The target is the bacterial abortive infection protein AbiEi.

Target sequence: MVNKPKTLQFPFPERKFIRTSKMIEQGYSYYMIHRFVKDGIIARINGNTFENLQYTMDENEFLYVDGYVEQGVVCLMSAAVYHGMSTFRPSQIDVAIPSKSKVSILPDWPSIGIFYFSDSRYQLGIERIPFEGGSCAIYDKEKSVCDLLTYRNKYGHEDCLAVLKNYLREEDRDINKLIRYAQQLRLYGILSKYLEVLL

Starting binder sequence: GKRYKELKEYQERLAIIIENIQHPLHRKIFRRNMRKIGRKFGIPQSEINEILRAQEEGDPDLKKRVDELVNKYLEKLEQ

All structures and binding effects described here were computed, and only experiments could confirm them.

## Mutant 1: I16A

I16A amounted to a predicted downgrade in binding from the starting design, which served as the first reference. Ile16, in the binder's first helix, had packed against target Leu168, Arg173, Ile175 and Leu199. The mutant could not be placed reliably on the target, probably because alanine was too small to cover this largely hydrophobic patch. Ile16 was kept.

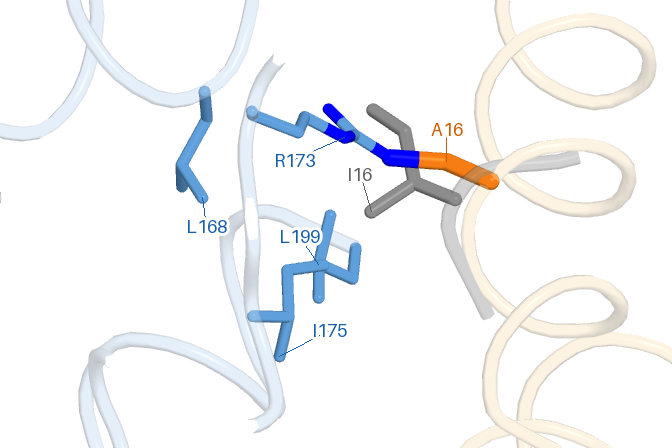
I16A beside target Leu168, Arg173, Ile175 and Leu199, with the old side chain in gray, the new one in orange and target residues in blue. These views use one predicted model apiece and draw its polar contacts as dashes; the text counts only contacts that most of the models share.

## Mutant 2: L25P

The predicted effect of L25P was weaker binding. Leu25, in the binder's second helix, had rested against target Ser192 and Glu196, and the mutant had no dependable bound arrangement. Proline lacks both leucine's reach and a backbone amide hydrogen, so it may have disturbed the packing, the helix or both. The reference was unchanged.

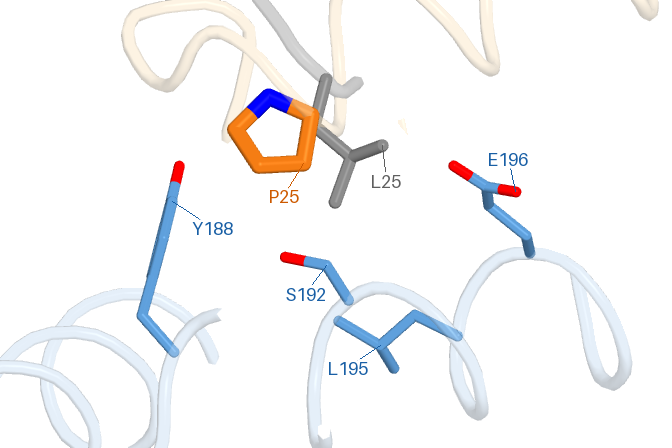
L25P with target Tyr188, Ser192, Leu195 and Glu196.

## Mutant 3: E19D + H23G

The E19D + H23G mutant was modelled as a worse binder than the reference and was dropped. Glu19, in the binder's first helix, had formed a salt bridge with target Arg173. His23, in the following loop, had packed against target Ile179 and Tyr188 and hydrogen-bonded to the latter. The mutant's placement was uncertain. Removing the loop side chain was a plausible cause, but this pair did not separate the substitutions.

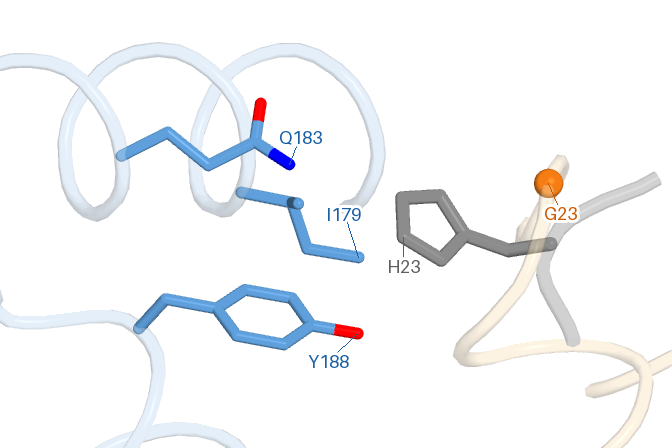
H23G with target Ile179, Gln183 and Tyr188.

## Mutant 4: N20P

The binding prediction for N20P was essentially no change, and the reference stayed. Asn20, in the binder's first helix, had lain against target Ile175 and hydrogen-bonded to target Asn176. Proline cannot make that side-chain bond, and the mutant's position on the target was unresolved, so the contacts did not explain the neutral result.

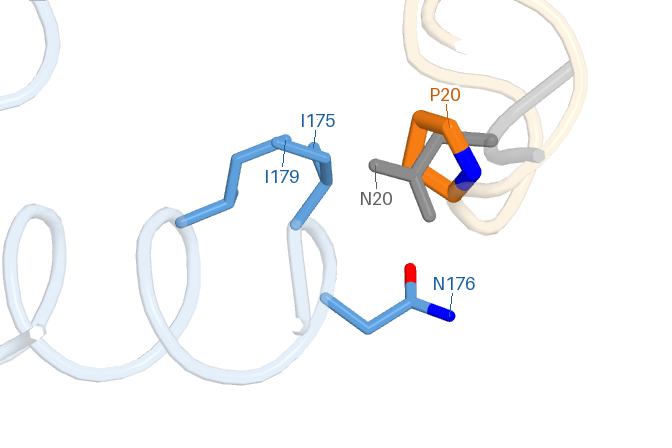
N20P with target Ile175, Asn176 and Ile179.

## Mutant 5: H23I

H23I was evaluated for its effect on binding, and the prediction was favorable. The binder's loop histidine had packed against target Ile179 and Tyr188, with a hydrogen bond to the tyrosine, whereas isoleucine only grazed these residues and target Asn176. A salt bridge from binder Glu12 to target Arg169 also disappeared. A nonpolar side chain may have suited the surroundings of Ile179, though the sparser contacts did not account for the gain. This mutant became the reference.

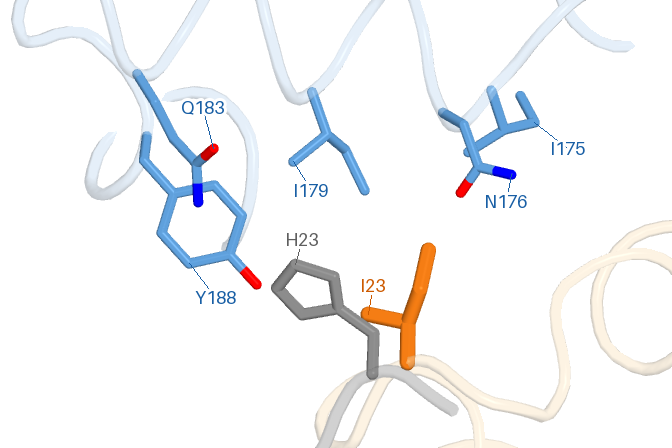
H23I with target Ile175, Asn176, Ile179, Gln183 and Tyr188.

## Mutant 6: E19D

As a variant of the new reference, E19D was predicted to bind about equally well. The shorter aspartate kept the negative charge and the salt bridge to target Arg173, while binder Glu9 gained a bridge to target Arg169. This tolerance suggested that H23G had been the liability in mutant 3. The reference did not change.

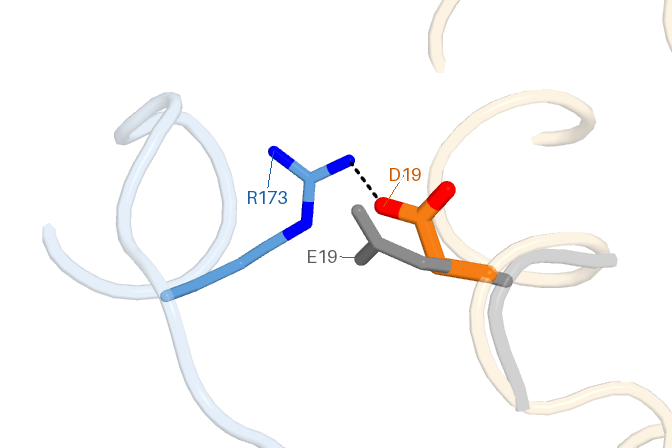
E19D with target Arg173.

## Mutant 7: K36R

K36R was best read as neutral for predicted binding. Neither lysine nor arginine at this position in the binder's second helix made lasting contact with the target, consistent with a conservative exchange outside the interface. The salt bridge from binder Glu12 to target Arg169 returned without evident benefit, and the reference stood.

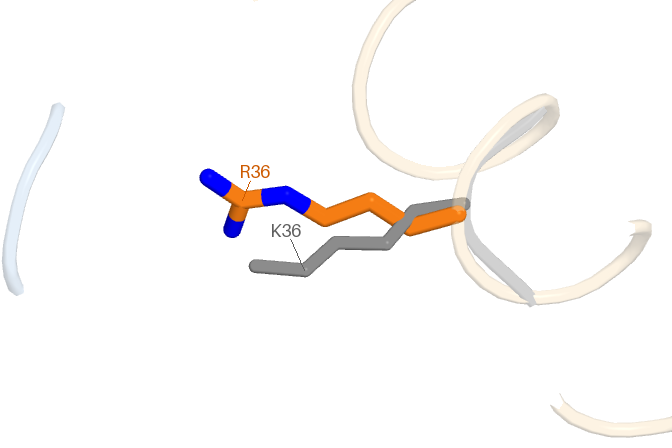
K36R, with no target residue near enough to be drawn.

## Mutant 8: R32K + V70I

The expected effect of R32K + V70I was much weaker binding. Arg32, in the binder's second helix, had hydrogen-bonded to the backbone of target Glu196, while Val70, in the fourth helix, had no persistent target contact. No reliable complex emerged. Lysine may have lacked the reach and geometry of arginine's guanidinium group, or the larger isoleucine may have disturbed the binder's own packing. Neither was tested alone, and both were discarded.

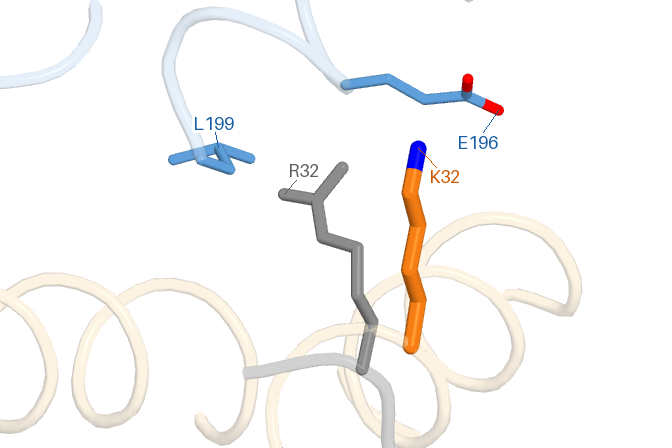
R32K with target Glu196 and Leu199.

## Mutant 9: R13I

The R13I mutant was computed to be a far worse binder than the reference. Arg13, in the binder's first helix, had packed against Leu199, the last residue of the target chain. With isoleucine, the binding mode was uncertain. A short, branched, uncharged side chain was probably a poor replacement for a long, basic one beside the target's C-terminus. Arg13 was retained.

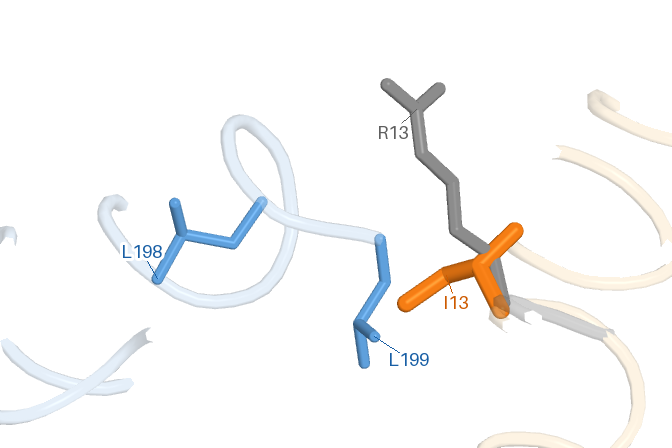
R13I, laid onto the reference's pose, with target Leu198 and Leu199.

## Mutant 10: L25F

The binding prediction for L25F was a large loss. In the reference, binder Leu25 sat against target Ser192, Leu195 and Glu196, but the phenylalanine mutant found no convincing placement. The rigid aromatic ring may have been too bulky for this spot on the target helix, and the substitution was rejected.

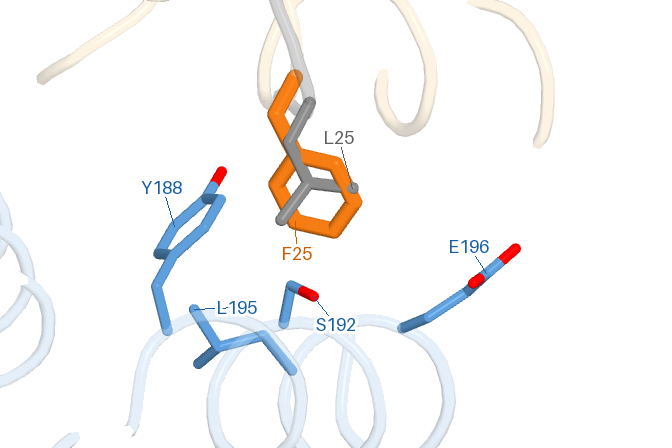
L25F with target Tyr188, Ser192, Leu195 and Glu196.

## Mutant 11: L25M

When L25M was evaluated for binding, the prediction was unfavorable. The modelled complex was too uncertain to show whether methionine kept leucine's contacts with target Ser192, Leu195 and Glu196. Methionine is hydrophobic and similar in size, but unbranched and more flexible, which suggested that shape mattered here as well as hydrophobicity. The binder kept Leu25.

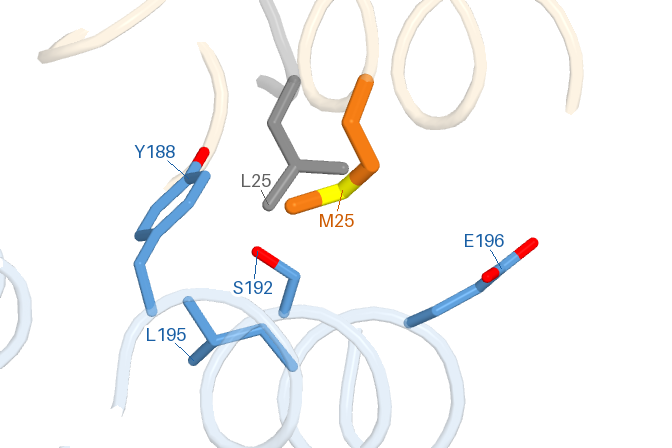
L25M with target Tyr188, Ser192, Leu195 and Glu196.

## Mutant 12: L25I + K28M

As a variant of the reference, L25I + K28M was a much weaker predicted binder and was set aside. It had no trustworthy pose to inspect. Isoleucine moved the branch point of the side chain that had fitted against target Ser192, Leu195 and Glu196. Methionine removed the charge that let Lys28, a turn along the binder's second helix, form a salt bridge with target Glu196. Either or both could have caused the loss.

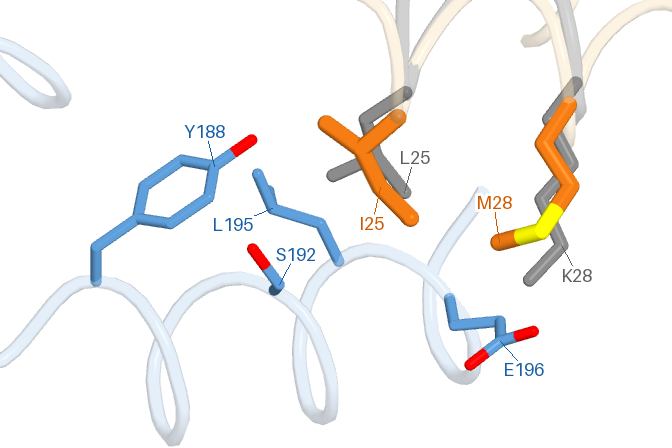
L25I + K28M with target Tyr188, Ser192, Leu195 and Glu196.

## Mutant 13: H26F

H26F amounted to a large upgrade in predicted binding. His26, in the binder's second helix, had only brushed target Ile175, Ile179, Leu195 and Leu199, whereas phenylalanine packed against Ile175, Leu195 and Leu199. The larger, nonpolar ring probably filled a hydrophobic site that the polar imidazole had left poorly covered. The gain came even though binder Ile16 lost its packing with target Leu199 and binder Asn20 lost its hydrogen bond to target Asn176. The reference now carried H23I + H26F.

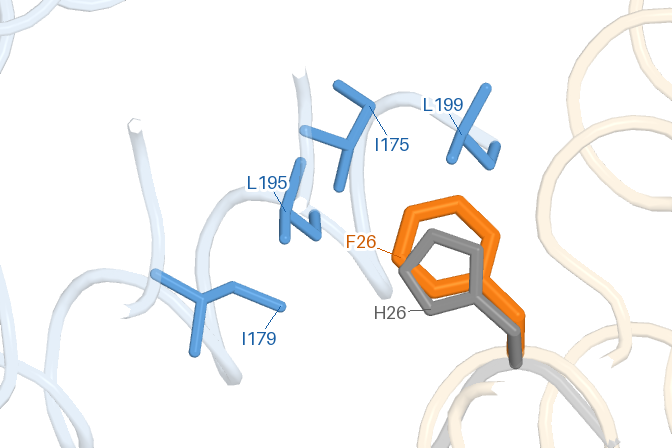
H26F with target Ile175, Ile179, Leu195 and Leu199.

## Mutant 14: E19D + K36R

The predicted effect of E19D + K36R was stronger binding. Binder Asp19 preserved the salt bridge to target Arg173, and Arg36, like the lysine it replaced, had no stable target contact. Elsewhere, binder Ile16 regained packing against target Leu168 and Leu199, perhaps through a small shift in how the helix sat. Each substitution had been neutral alone, before Phe26 was present, so neither could be given the credit. Both were carried into the reference.

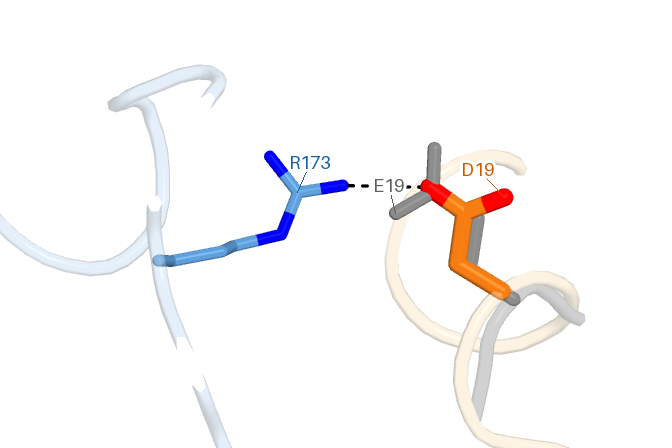
The E19D substitution of this pair, with target Arg173.

## Mutant 15: I29T

The I29T mutant was modelled as a far worse binder than the reference. Ile29, in the binder's second helix, had packed against target Glu196 and Leu199, and threonine kept only the Leu199 contact. Binder Arg13 also lost a hydrogen bond to the backbone of target Leu199. A smaller side chain bearing a hydroxyl probably loosened the hydrophobic packing around the end of the target chain. Ile29 stayed.

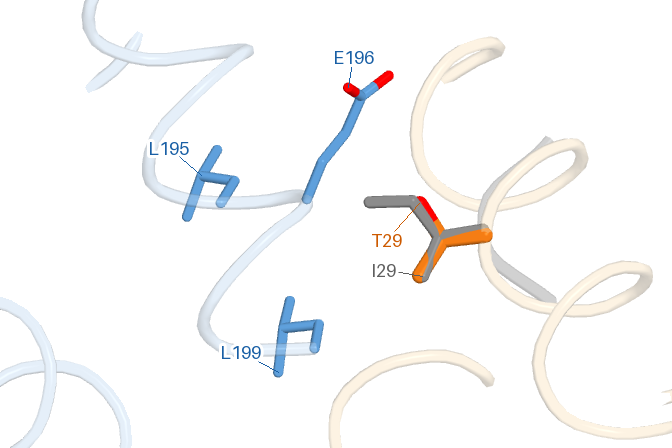
I29T with target Leu195, Glu196 and Leu199.

## Mutant 16: R13K + R36K

The binding prediction for R13K + R36K was no appreciable change. Binder Lys13 still lay against target Leu199, although it lacked arginine's hydrogen bond to that residue's backbone, and binder position 36 remained without steady contact. Set beside R13I, this suggested that a long, positively charged side chain mattered more than that particular bond. The reference kept both arginines.

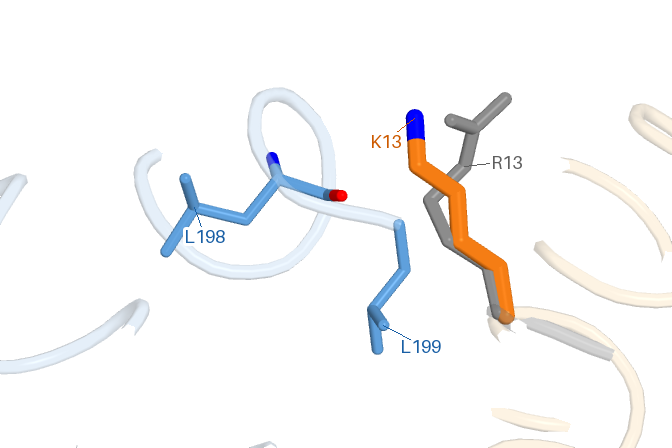
R13K with target Leu198 and Leu199.

## Mutant 17: N20S + F26L

N20S + F26L was evaluated for binding, and the prediction was neutral. Binder Ser20 only skimmed target Ile175, where asparagine had packed. Binder Leu26 kept the contact with Ile175 but lost phenylalanine's packing against target Leu195 and Leu199. New packing of binder Ile23 against target Asn176, and of binder Ile29 against target Leu195, may have compensated. The reference was retained.

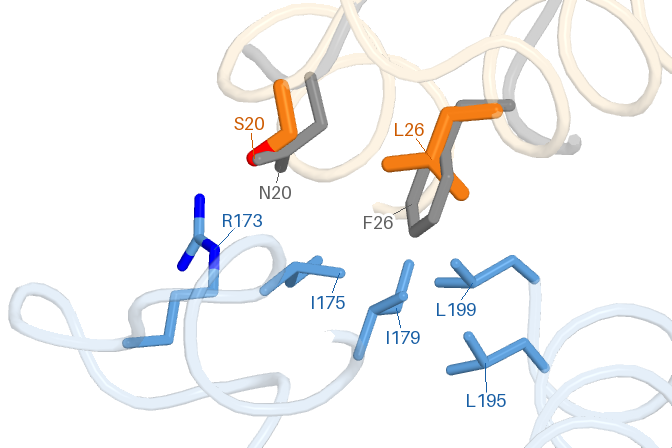
N20S + F26L with target Arg173, Ile175, Ile179, Leu195 and Leu199.

## The resulting design and what the predictions favored

The best design was mutant 14, which carried E19D + H23I + H26F + K36R relative to the start. It was predicted to bind far better than the starting design, with a confidently modelled interface.

Final binder sequence: GKRYKELKEYQERLAIIIDNIQIPLFRKIFRRNMRRIGRKFGIPQSEINEILRAQEEGDPDLKKRVDELVNKYLEKLEQ

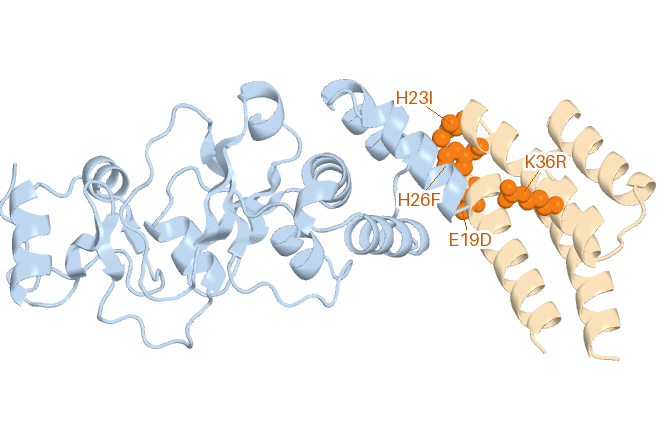
The whole final complex, with the target in pale blue, the binder in pale orange and side chains that differ from the start as orange spheres.

The predictions favored a binder that covered AbiEi's hydrophobic surface at Leu168, Ile175, Ile179, Leu195 and Leu199 with well-fitted nonpolar side chains. The clearest gain came from phenylalanine at binder position 26, although leucine was tolerated there alongside N20S, so an aromatic ring did not appear essential. Binder Ile16, Leu25 and Ile29 each outperformed every replacement tried, and isoleucine was preferred to histidine at loop position 23. Binder Ile17 also packed against target Leu199 but was never varied.

Around this patch, the favored design placed charged and polar groups. Binder position 13 appeared to need a long, basic side chain beside target Leu199, and either acidic residue at position 19 could pair with target Arg173. Binder Lys28 formed a salt bridge with target Glu196, while binder Arg32 and Asn33 hydrogen-bonded to the backbones of target Glu196 and Leu199, respectively. These contacts seemed worth preserving, though their individual contributions were not isolated. Binder positions 20 and 36 were more forgiving.

The predictions argued against shrinking binder Ile16 to alanine, putting polar threonine at position 29 or isoleucine at position 13, and reshaping Leu25, even with another hydrophobic residue. H23G, K28M and R32K also warranted caution, although each lost predicted binding only as part of a pair.